# A nanobody against prefoldin subunit alpha

The most distinctive residue at this site has no side chain at all. It is a glycine in a loop, and aromatic rings from our nanobody rest against it. Beside that loop run helices that mix hydrophobic and charged residues. They belong to prefoldin subunit alpha from Candidatus Pacearchaeota, possibly just one domain of it.

Target sequence: MKEKNEIDAEKIFQLKLFEKRINELQQQIQVIEEKINEIEYLKNGLDEIENSNDKEILSQIGPGIFVKTKLIENKKVFVDIGSKNICEKSIEEAKEFLTRQIKKIRDVREELVEEIEKIIKNLQEGKF

Starting nanobody: EVQLVESGGGLVQAGGSLRLSCVASGITLNRYETAWYRQPPGNERDWVATIKGDNTSPADSVKGRFTVSRDNAKNTLYLQMNSLEPEDTATYYCWDDILMIWGQGTLVTVSS

The predicted pose of the binder on its target:
Amino acid sequence: MKEKNEIDAEKIFQLKLFEKRINELQQQIQVIEEKINEIEYLKNGLDEIENSNDKEILSQIGPGIFVKTKLIENKKVFVDIGSKNICEKSIEEAKEFLTRQIKKIRDVREELVEEIEKIIKNLQEGKF
Amino acid sequence: EVQLVESGGGLVQAGGSLRLSCVASGITLNRYETAWYRQPPGNERDWVATIKGDNTSPADSVKGRFTVSRDNAKNTLYLQMNSLEPEDTATYYCWDDILMIWGQGTLVTVSS
């Protein structure tokens, strides 16, 4: 009776650890899905720059505050790629770069999803 | 709300040592490619060292003097800087290549 109660308490504790781990992984997935959405939004912004009427755009200077500006250049942008100095890229090259970054992020998401699936499978089979 | 926060900068004499820290929140660093960069006053940002998984790659200019490492339990990236020279004076930044995010930086000043 006392030994069975200790085993039951250990199982409950292990289940809580697995639940906590799944929640942590789900939160990380949410963060990286938000990053993907930001990058997709950025890609749409690059199209707006390239297709701007007479190179006129609204440029944000703070939350909710914009100024009307005229682009010096709307066929190229400068991209900070981290590993070296800021690089000039065409709009198409910048979109291709951002698409590659989304793929890297999706690969991380796949790893997180696979880890969750392994935990759930072990829980369903009663193997801890 | 991913954040990278650097610390450990300060004033040090030439030949001295410092250890910089970059604490991450919102992600687990060991799944990502992270790096140290530095920006000397009035100059462009230079790559210092990268870590991906267990593999580290220092820039030639700091090879043998600087060591990058990661403590997964603390979710922290470190830069151990030895044999510091005045040319190492810069603001040091933590960068994640996959998420394309920067920390705010920590200033290192090396006096002669």

Every structure and binding effect here is a computational prediction, and none comes from a laboratory measurement. Residues are numbered sequentially along each chain, without an antibody numbering scheme. Mutations are always in the binder, and each variant is compared with the template, the best design so far.

At the start, the binder's Y37, W95 and W102 cover that glycine, target G82. From CDR1, binder T28 hydrogen bonds to target Q28, while binder R31 pairs with target E111 and E115. In CDR3, binder residues 97 to 100 lie against target K35, Q101, K104 and I105.

## R31->L + I98->V + L99->R

R31->L + I98->V + L99->R is predicted to diminish binding sharply. No reliable pose emerges, so we can only reason from the old contacts. Binder L99 rests against target K35, and an arginine there could bring repulsion, though the other mutations may contribute.

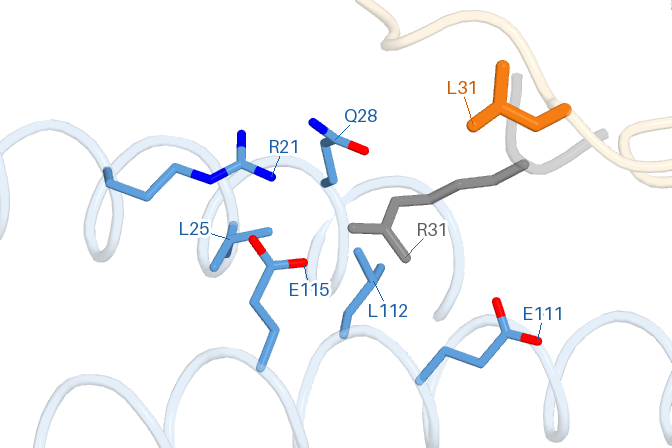
R31->L, overlaid on the earlier pose, near target R21, L112 and E115, with the old side chain gray, the new one orange and target residues blue. In every panel, a dashed line is a polar contact in that particular model; some don't hold up in repeat predictions, and the text doesn't count them.

## G26->D + D97->Y

With G26->D + D97->Y, the modelled interaction gets much weaker. Again the binder cannot be placed with confidence. Tyrosine cannot reproduce the salt bridge from binder D97 to target K104, and aspartate may restrict CDR1 where glycine allowed flexibility.

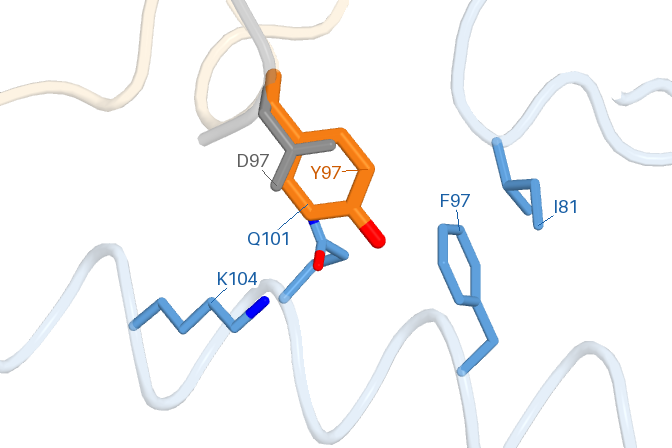
D97->Y near target F97, Q101 and K104.

## R31->V + L99->V

R31->V + L99->V gives a predicted loss. Binder V31 still touches target L112 but has no salt bridges. Binder V99 keeps the backbone hydrogen bond to target K35, yet stops packing on K35 and I105, and neighbouring binder I98 loses its bond to target Q101. Valine may be too short at 99.

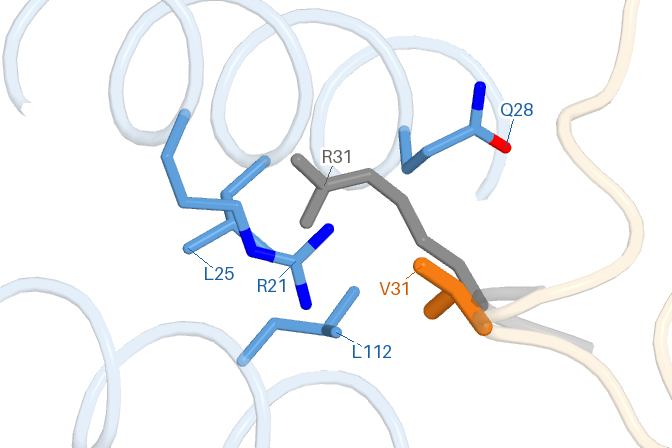
R31->V near target R21 and L112, with the old binder overlaid on the new pose.

## R31->G + D97->G + I98->L

For R31->G + D97->G + I98->L, the predicted effect is negative. Binder G31 makes no lasting contact, and G97 keeps its backbone bond to target Q101 but cannot pair with K104. Binder L98 adds packing on target V108, apparently too little to offset the loss of the other side chains.

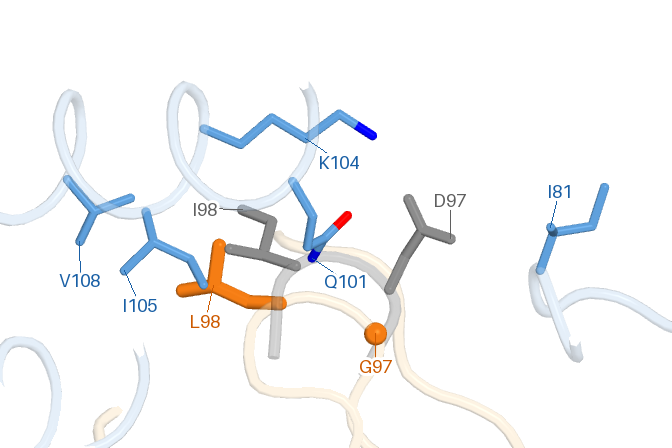
I98->L and D97->G near target Q101, K104 and V108.

## D97->Y + I98->L

D97->Y + I98->L is predicted to be damaging. Binder L98 again reaches target V108. Binder Y97 gives up the salt bridge to target K104 and meets the loop, packing on G82 and hydrogen bonding to the S83 backbone. Binder W102 loses G82, so the new ring may simply displace an existing contact.

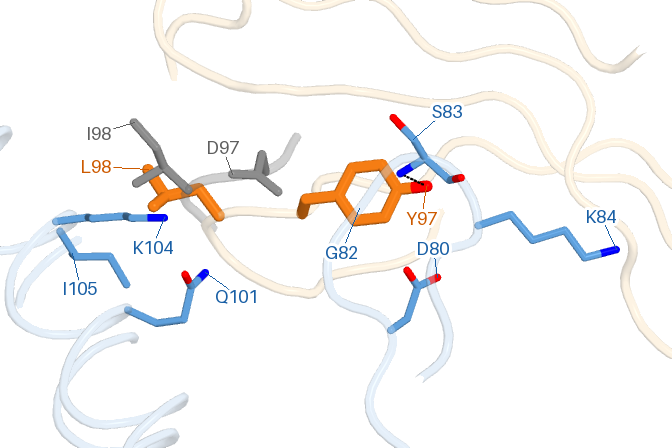
I98->L and D97->Y near target G82, S83 and K104.

## R31->L

R31->L alone is predicted to be tolerated, with no clear change, so the template stays. Leucine keeps the packing on target L112 and drops the salt bridges to E111 and E115. Why so little cost? The arginine also sits near target R21, and removing that repulsion may balance the lost attraction.

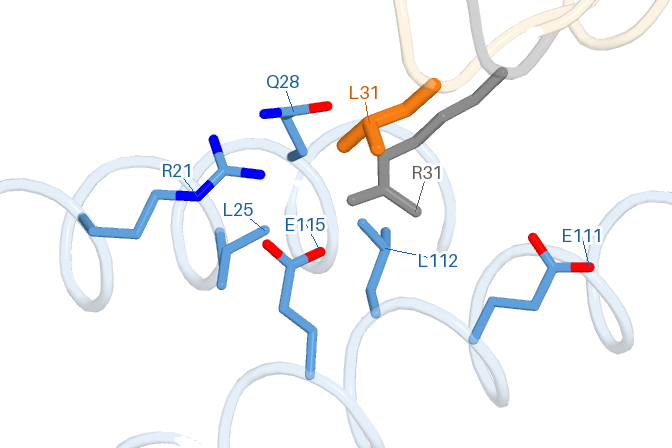
R31->L near target R21, E111, L112 and E115.

## R31->N + D97->N

R31->N + D97->N leaves the modelled interaction about level and is not kept. The salt bridges at both positions disappear, while binder N31 still touches target L112 and N97 still bonds to Q101 through its backbone. Binder T28 gains a backbone bond to target Q28, and CDR3 loses some packing. Together, these charges seem dispensable here.

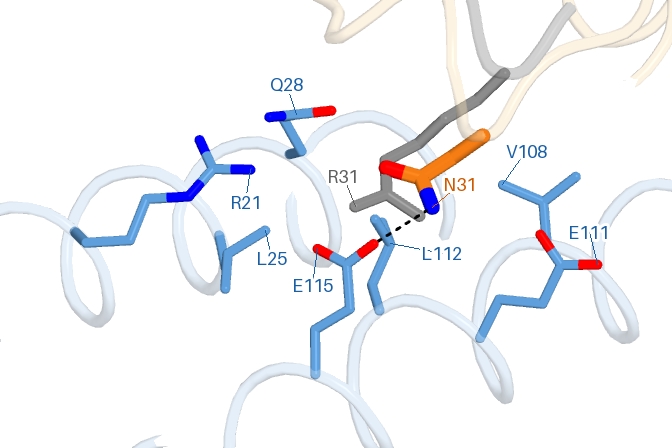
R31->N near target R21, E111 and L112.

## I98->W + M100->N

A large predicted loss follows I98->W + M100->N. There is no trustworthy pose to inspect. Tryptophan may be too bulky where binder I98 meets target K104 and I105, and asparagine is a poor substitute for the methionine lying on target I39 and F97.

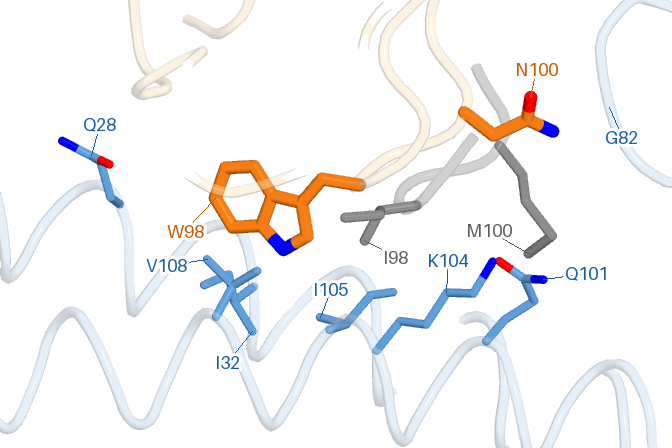
I98->W and M100->N near target Q101, K104 and I105.

## R31->Y

R31->Y is predicted to boost binding, and it becomes our template. The tyrosine packs on target L112 and hydrogen bonds to R21, while binder T28 gains a backbone bond to target Q28. Leucine at 31 only breaks even, so the advantage plausibly comes from a broad ring whose hydroxyl turns an unfavorable neighbour into a partner.

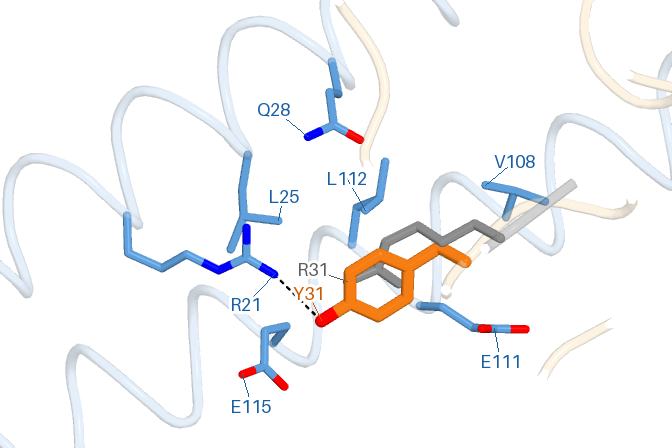
R31->Y near target R21, V108 and L112.

## I27->R + Y32->R + L99->F

I27->R + Y32->R + L99->F makes the modelled interaction far weaker. Binder R27 bonds to target Q27, binder R32 pairs with target E111, and binder F99 keeps the leucine's contacts. But the pose shifts: binder T28 loses target Q28, and binder Y31 leaves L112. The new polar contacts seem to come at the expense of how CDR1 sits.

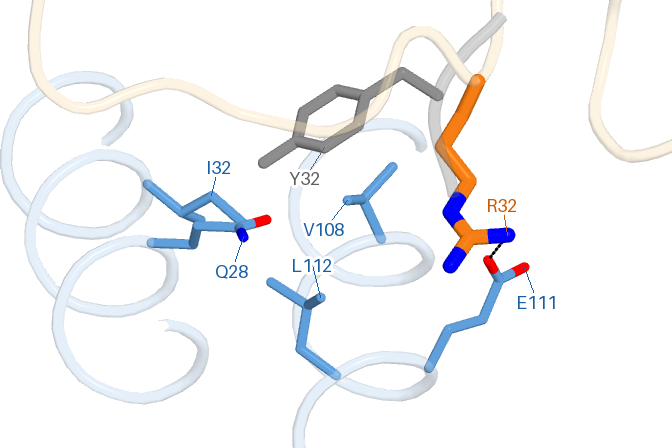
Y32->R near target I32, V108 and E111.

## L99->Y

On its own, L99->Y is predicted to be severely damaging. The tyrosine keeps the contacts with target V31 and K35 and even bonds to the V31 backbone. Next door, however, binder I98 loses target Q101 and V108. The larger ring may push CDR3 out of place.

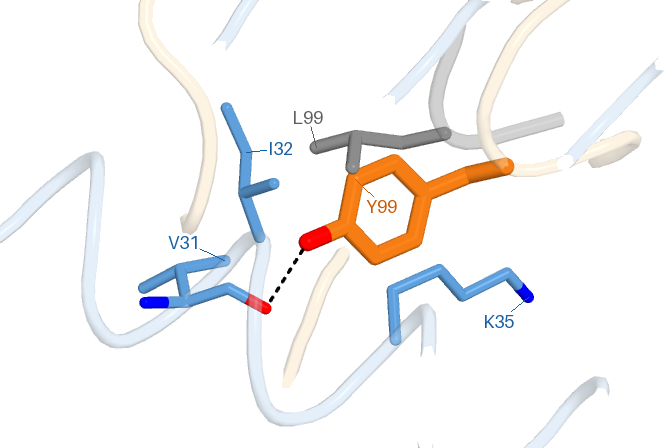
L99->Y near target V31, I32 and K35.

## T28->E + G53->K

T28->E + G53->K brings a predicted gain, and both mutations enter the template. Binder E28 keeps the hydrogen bonds to target Q28, packs against it and forms a salt bridge with R21, despite the nearby negative E24. In CDR2, where glycine had no lasting contact, binder K53 reaches target E111. Each charge finds a complement, so we cannot divide the credit.

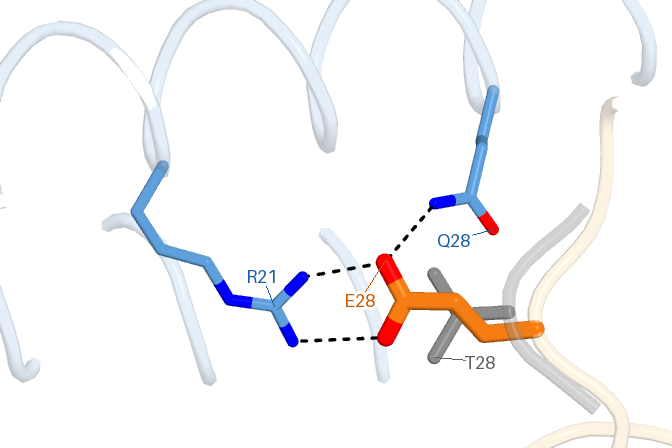
T28->E near target R21 and Q28.

## Y32->R

The predicted effect of Y32->R alone is negative. The tyrosine packs on target V108, whereas the arginine only grazes I32 and V108. Farther off, binder Y37 and W102 lose hydrogen bonds to target G82 and D80. This hydrophobic patch appears to suit a ring better than a charge.

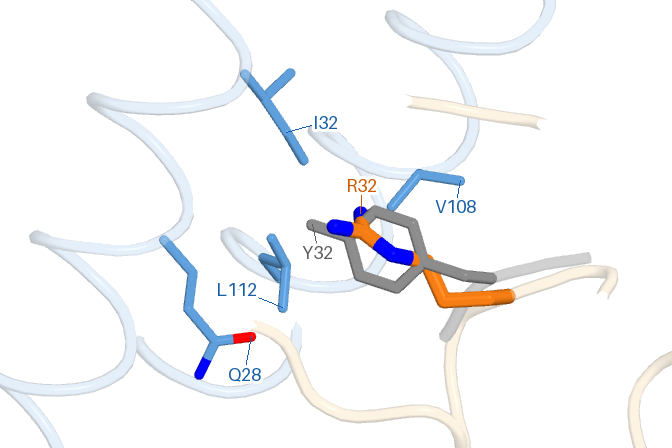
Y32->R near target I32, V108 and L112.

## I27->T + Y31->R

With I27->T + Y31->R, the modelled interaction gets weaker. Binder position 27 remains on the fringe. The restored arginine pairs with target E115, but it replaces the hydrogen bond to R21 with like-charge proximity, and binder E28 loses its backbone bond to target Q28. That fits the earlier preference for tyrosine.

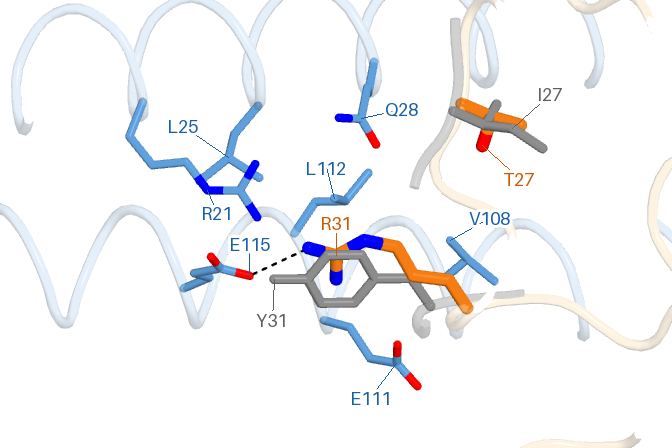
Y31->R and I27->T near target R21, Q28 and E115.

## Y31->S + D97->E + M100->F

Y31->S + D97->E + M100->F is predicted to diminish binding greatly. Binder E97 preserves the aspartate's contacts. Serine at 31, though, loses target R21 and hardly reaches L112, while binder F100 loses target F97. Binder E28 also loosens its hold on target Q28. Poorer packing in CDR1 and CDR3 is a likely cause.

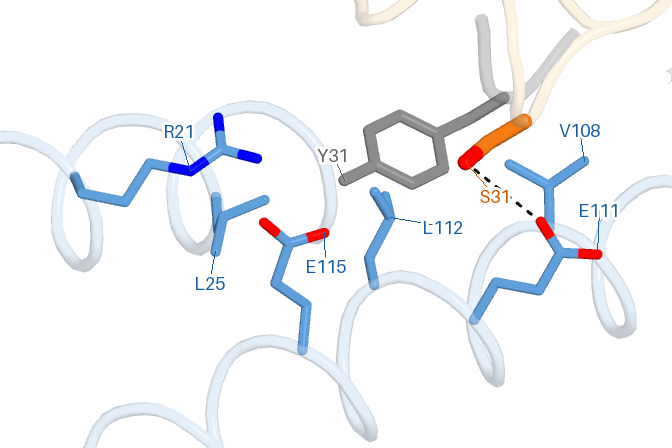
Y31->S near target R21, E111 and L112.

## I27->T

I27->T by itself is predicted to be neutral, and we keep the template. Either side chain only brushes target Q28, and nearby contacts are gained and lost. This suggests that the arginine at 31 drives the earlier loss with I27->T + Y31->R.

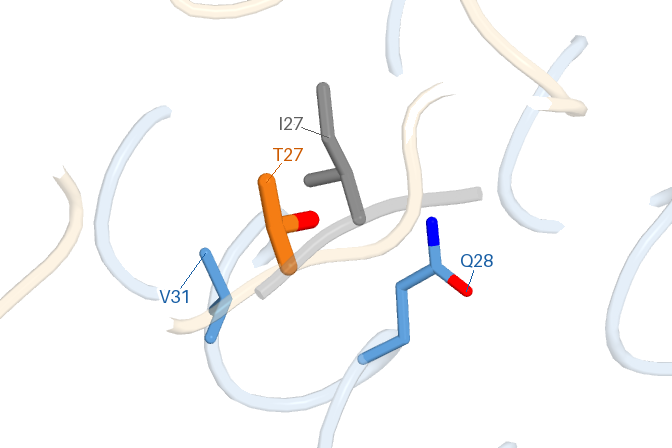
I27->T near target Q28 and V31.

## Y31->V + D97->Y + I98->M

For Y31->V + D97->Y + I98->M, we see a predicted loss. Binder V31 touches target V108 but loses R21, E111 and L112. Binder Y97 cannot pair with target K104, and binder M98 retains only target V108. Each position gives something up, so we cannot blame just one.

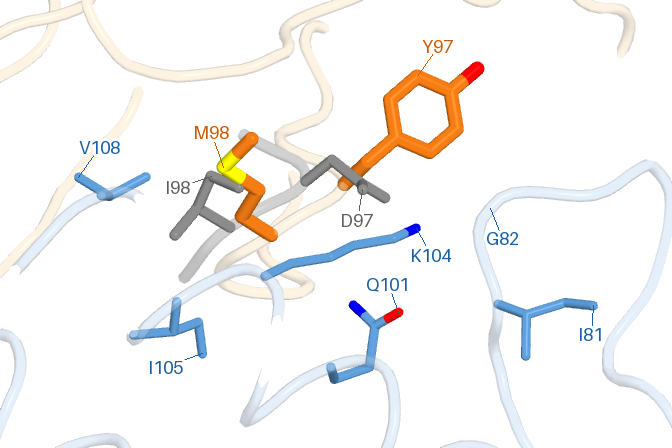
I98->M and D97->Y near target Q101, K104 and V108.

## G26->N + E28->Y

G26->N + E28->Y is predicted to diminish binding. Binder N26 adds a backbone bond to target Q28, and binder Y28 packs on target E24 and Q28, hydrogen bonding to both. The salt bridge to target R21 is gone, however. It may be worth more than these additions, or losing the glycine may carry its own cost.

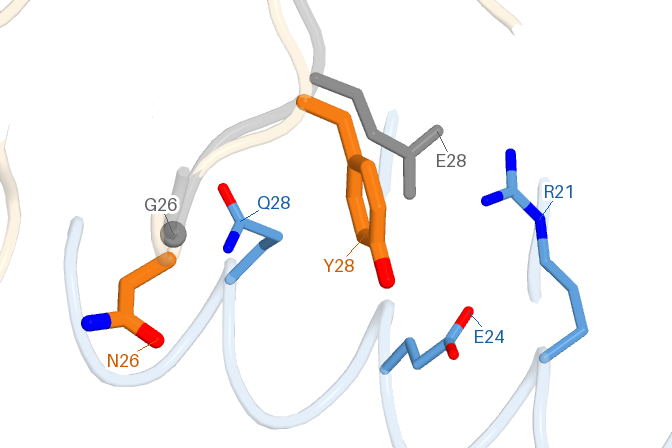
E28->Y and G26->N near target R21, E24 and Q28.

## Y32->F + S57->D + I98->D

Y32->F + S57->D + I98->D is predicted to be advantageous, and all three mutations are kept. Binder F32 packs on target I32 as well as V108. Binder D98 loses the backbone bond to target Q101, but forms a salt bridge with K104 while still touching I105 and V108. Binder E33 now pairs with that lysine too, and binder Y31 extends to target L25 and E115.

Position 57 in CDR2 makes no lasting contact before or after. Better ring packing and more negative charge around target K104 could explain the gain, but none of these mutations is tested alone.

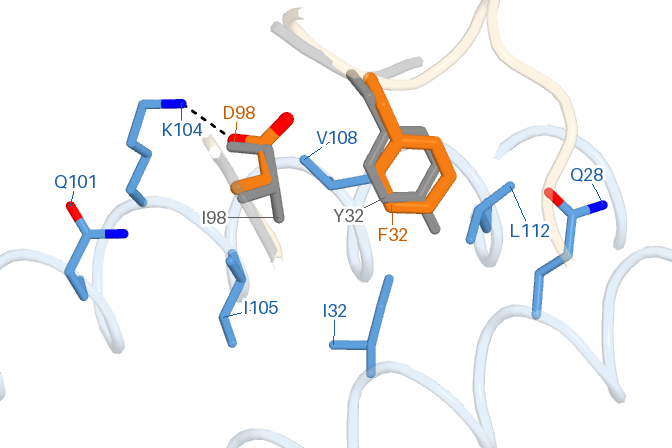
I98->D and Y32->F near target I32, K104 and V108.

## What this target wants from a binder

That last variant is the best overall. It carries T28->E + R31->Y + Y32->F + G53->K + S57->D + I98->D, with a confidently modelled interface and a large predicted gain over the start.

Final nanobody: EVQLVESGGGLVQAGGSLRLSCVASGIELNYFETAWYRQPPGNERDWVATIKKDNTDPADSVKGRFTVSRDNAKNTLYLQMNSLEPEDTATYYCWDDDLMIWGQGTLVTVSS

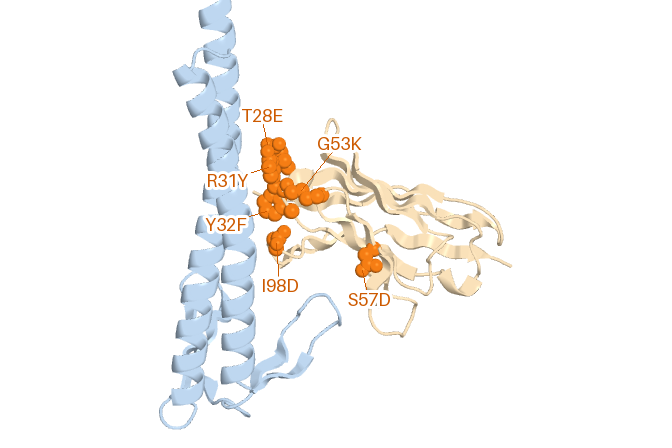
The final complex, with the target pale blue, the binder pale orange and the changed side chains as orange spheres.

The predictions favor aromatic residues in CDR1. The clearest case is tyrosine at binder 31, which covers target L25 and L112 and hydrogen bonds to R21. At binder 32, they favor a ring against target I32 and V108.

They also favor matched charges, although the evidence comes from combined mutations: binder E28 opposite target R21, binder K53 opposite E111, and acidic binder residues 33, 97 and 98 around K104.

The rest of the interface is carried by residues retained from the start. Binder Y37, W95 and W102 cover target G82, and binder R45 pairs with target D80. Medium-sized hydrophobic side chains suit binder 99, against target V31 and K35, and binder 100, against target F97 and Q101.

The predictions argue against arginine at binder 32, a return to arginine at 31, and tyrosine at 99. Every variant with tyrosine at 97 or a replacement at 100 also fares worse, though always alongside other mutations. On this surface, a new contact appears to help only when the surrounding loop stays well seated.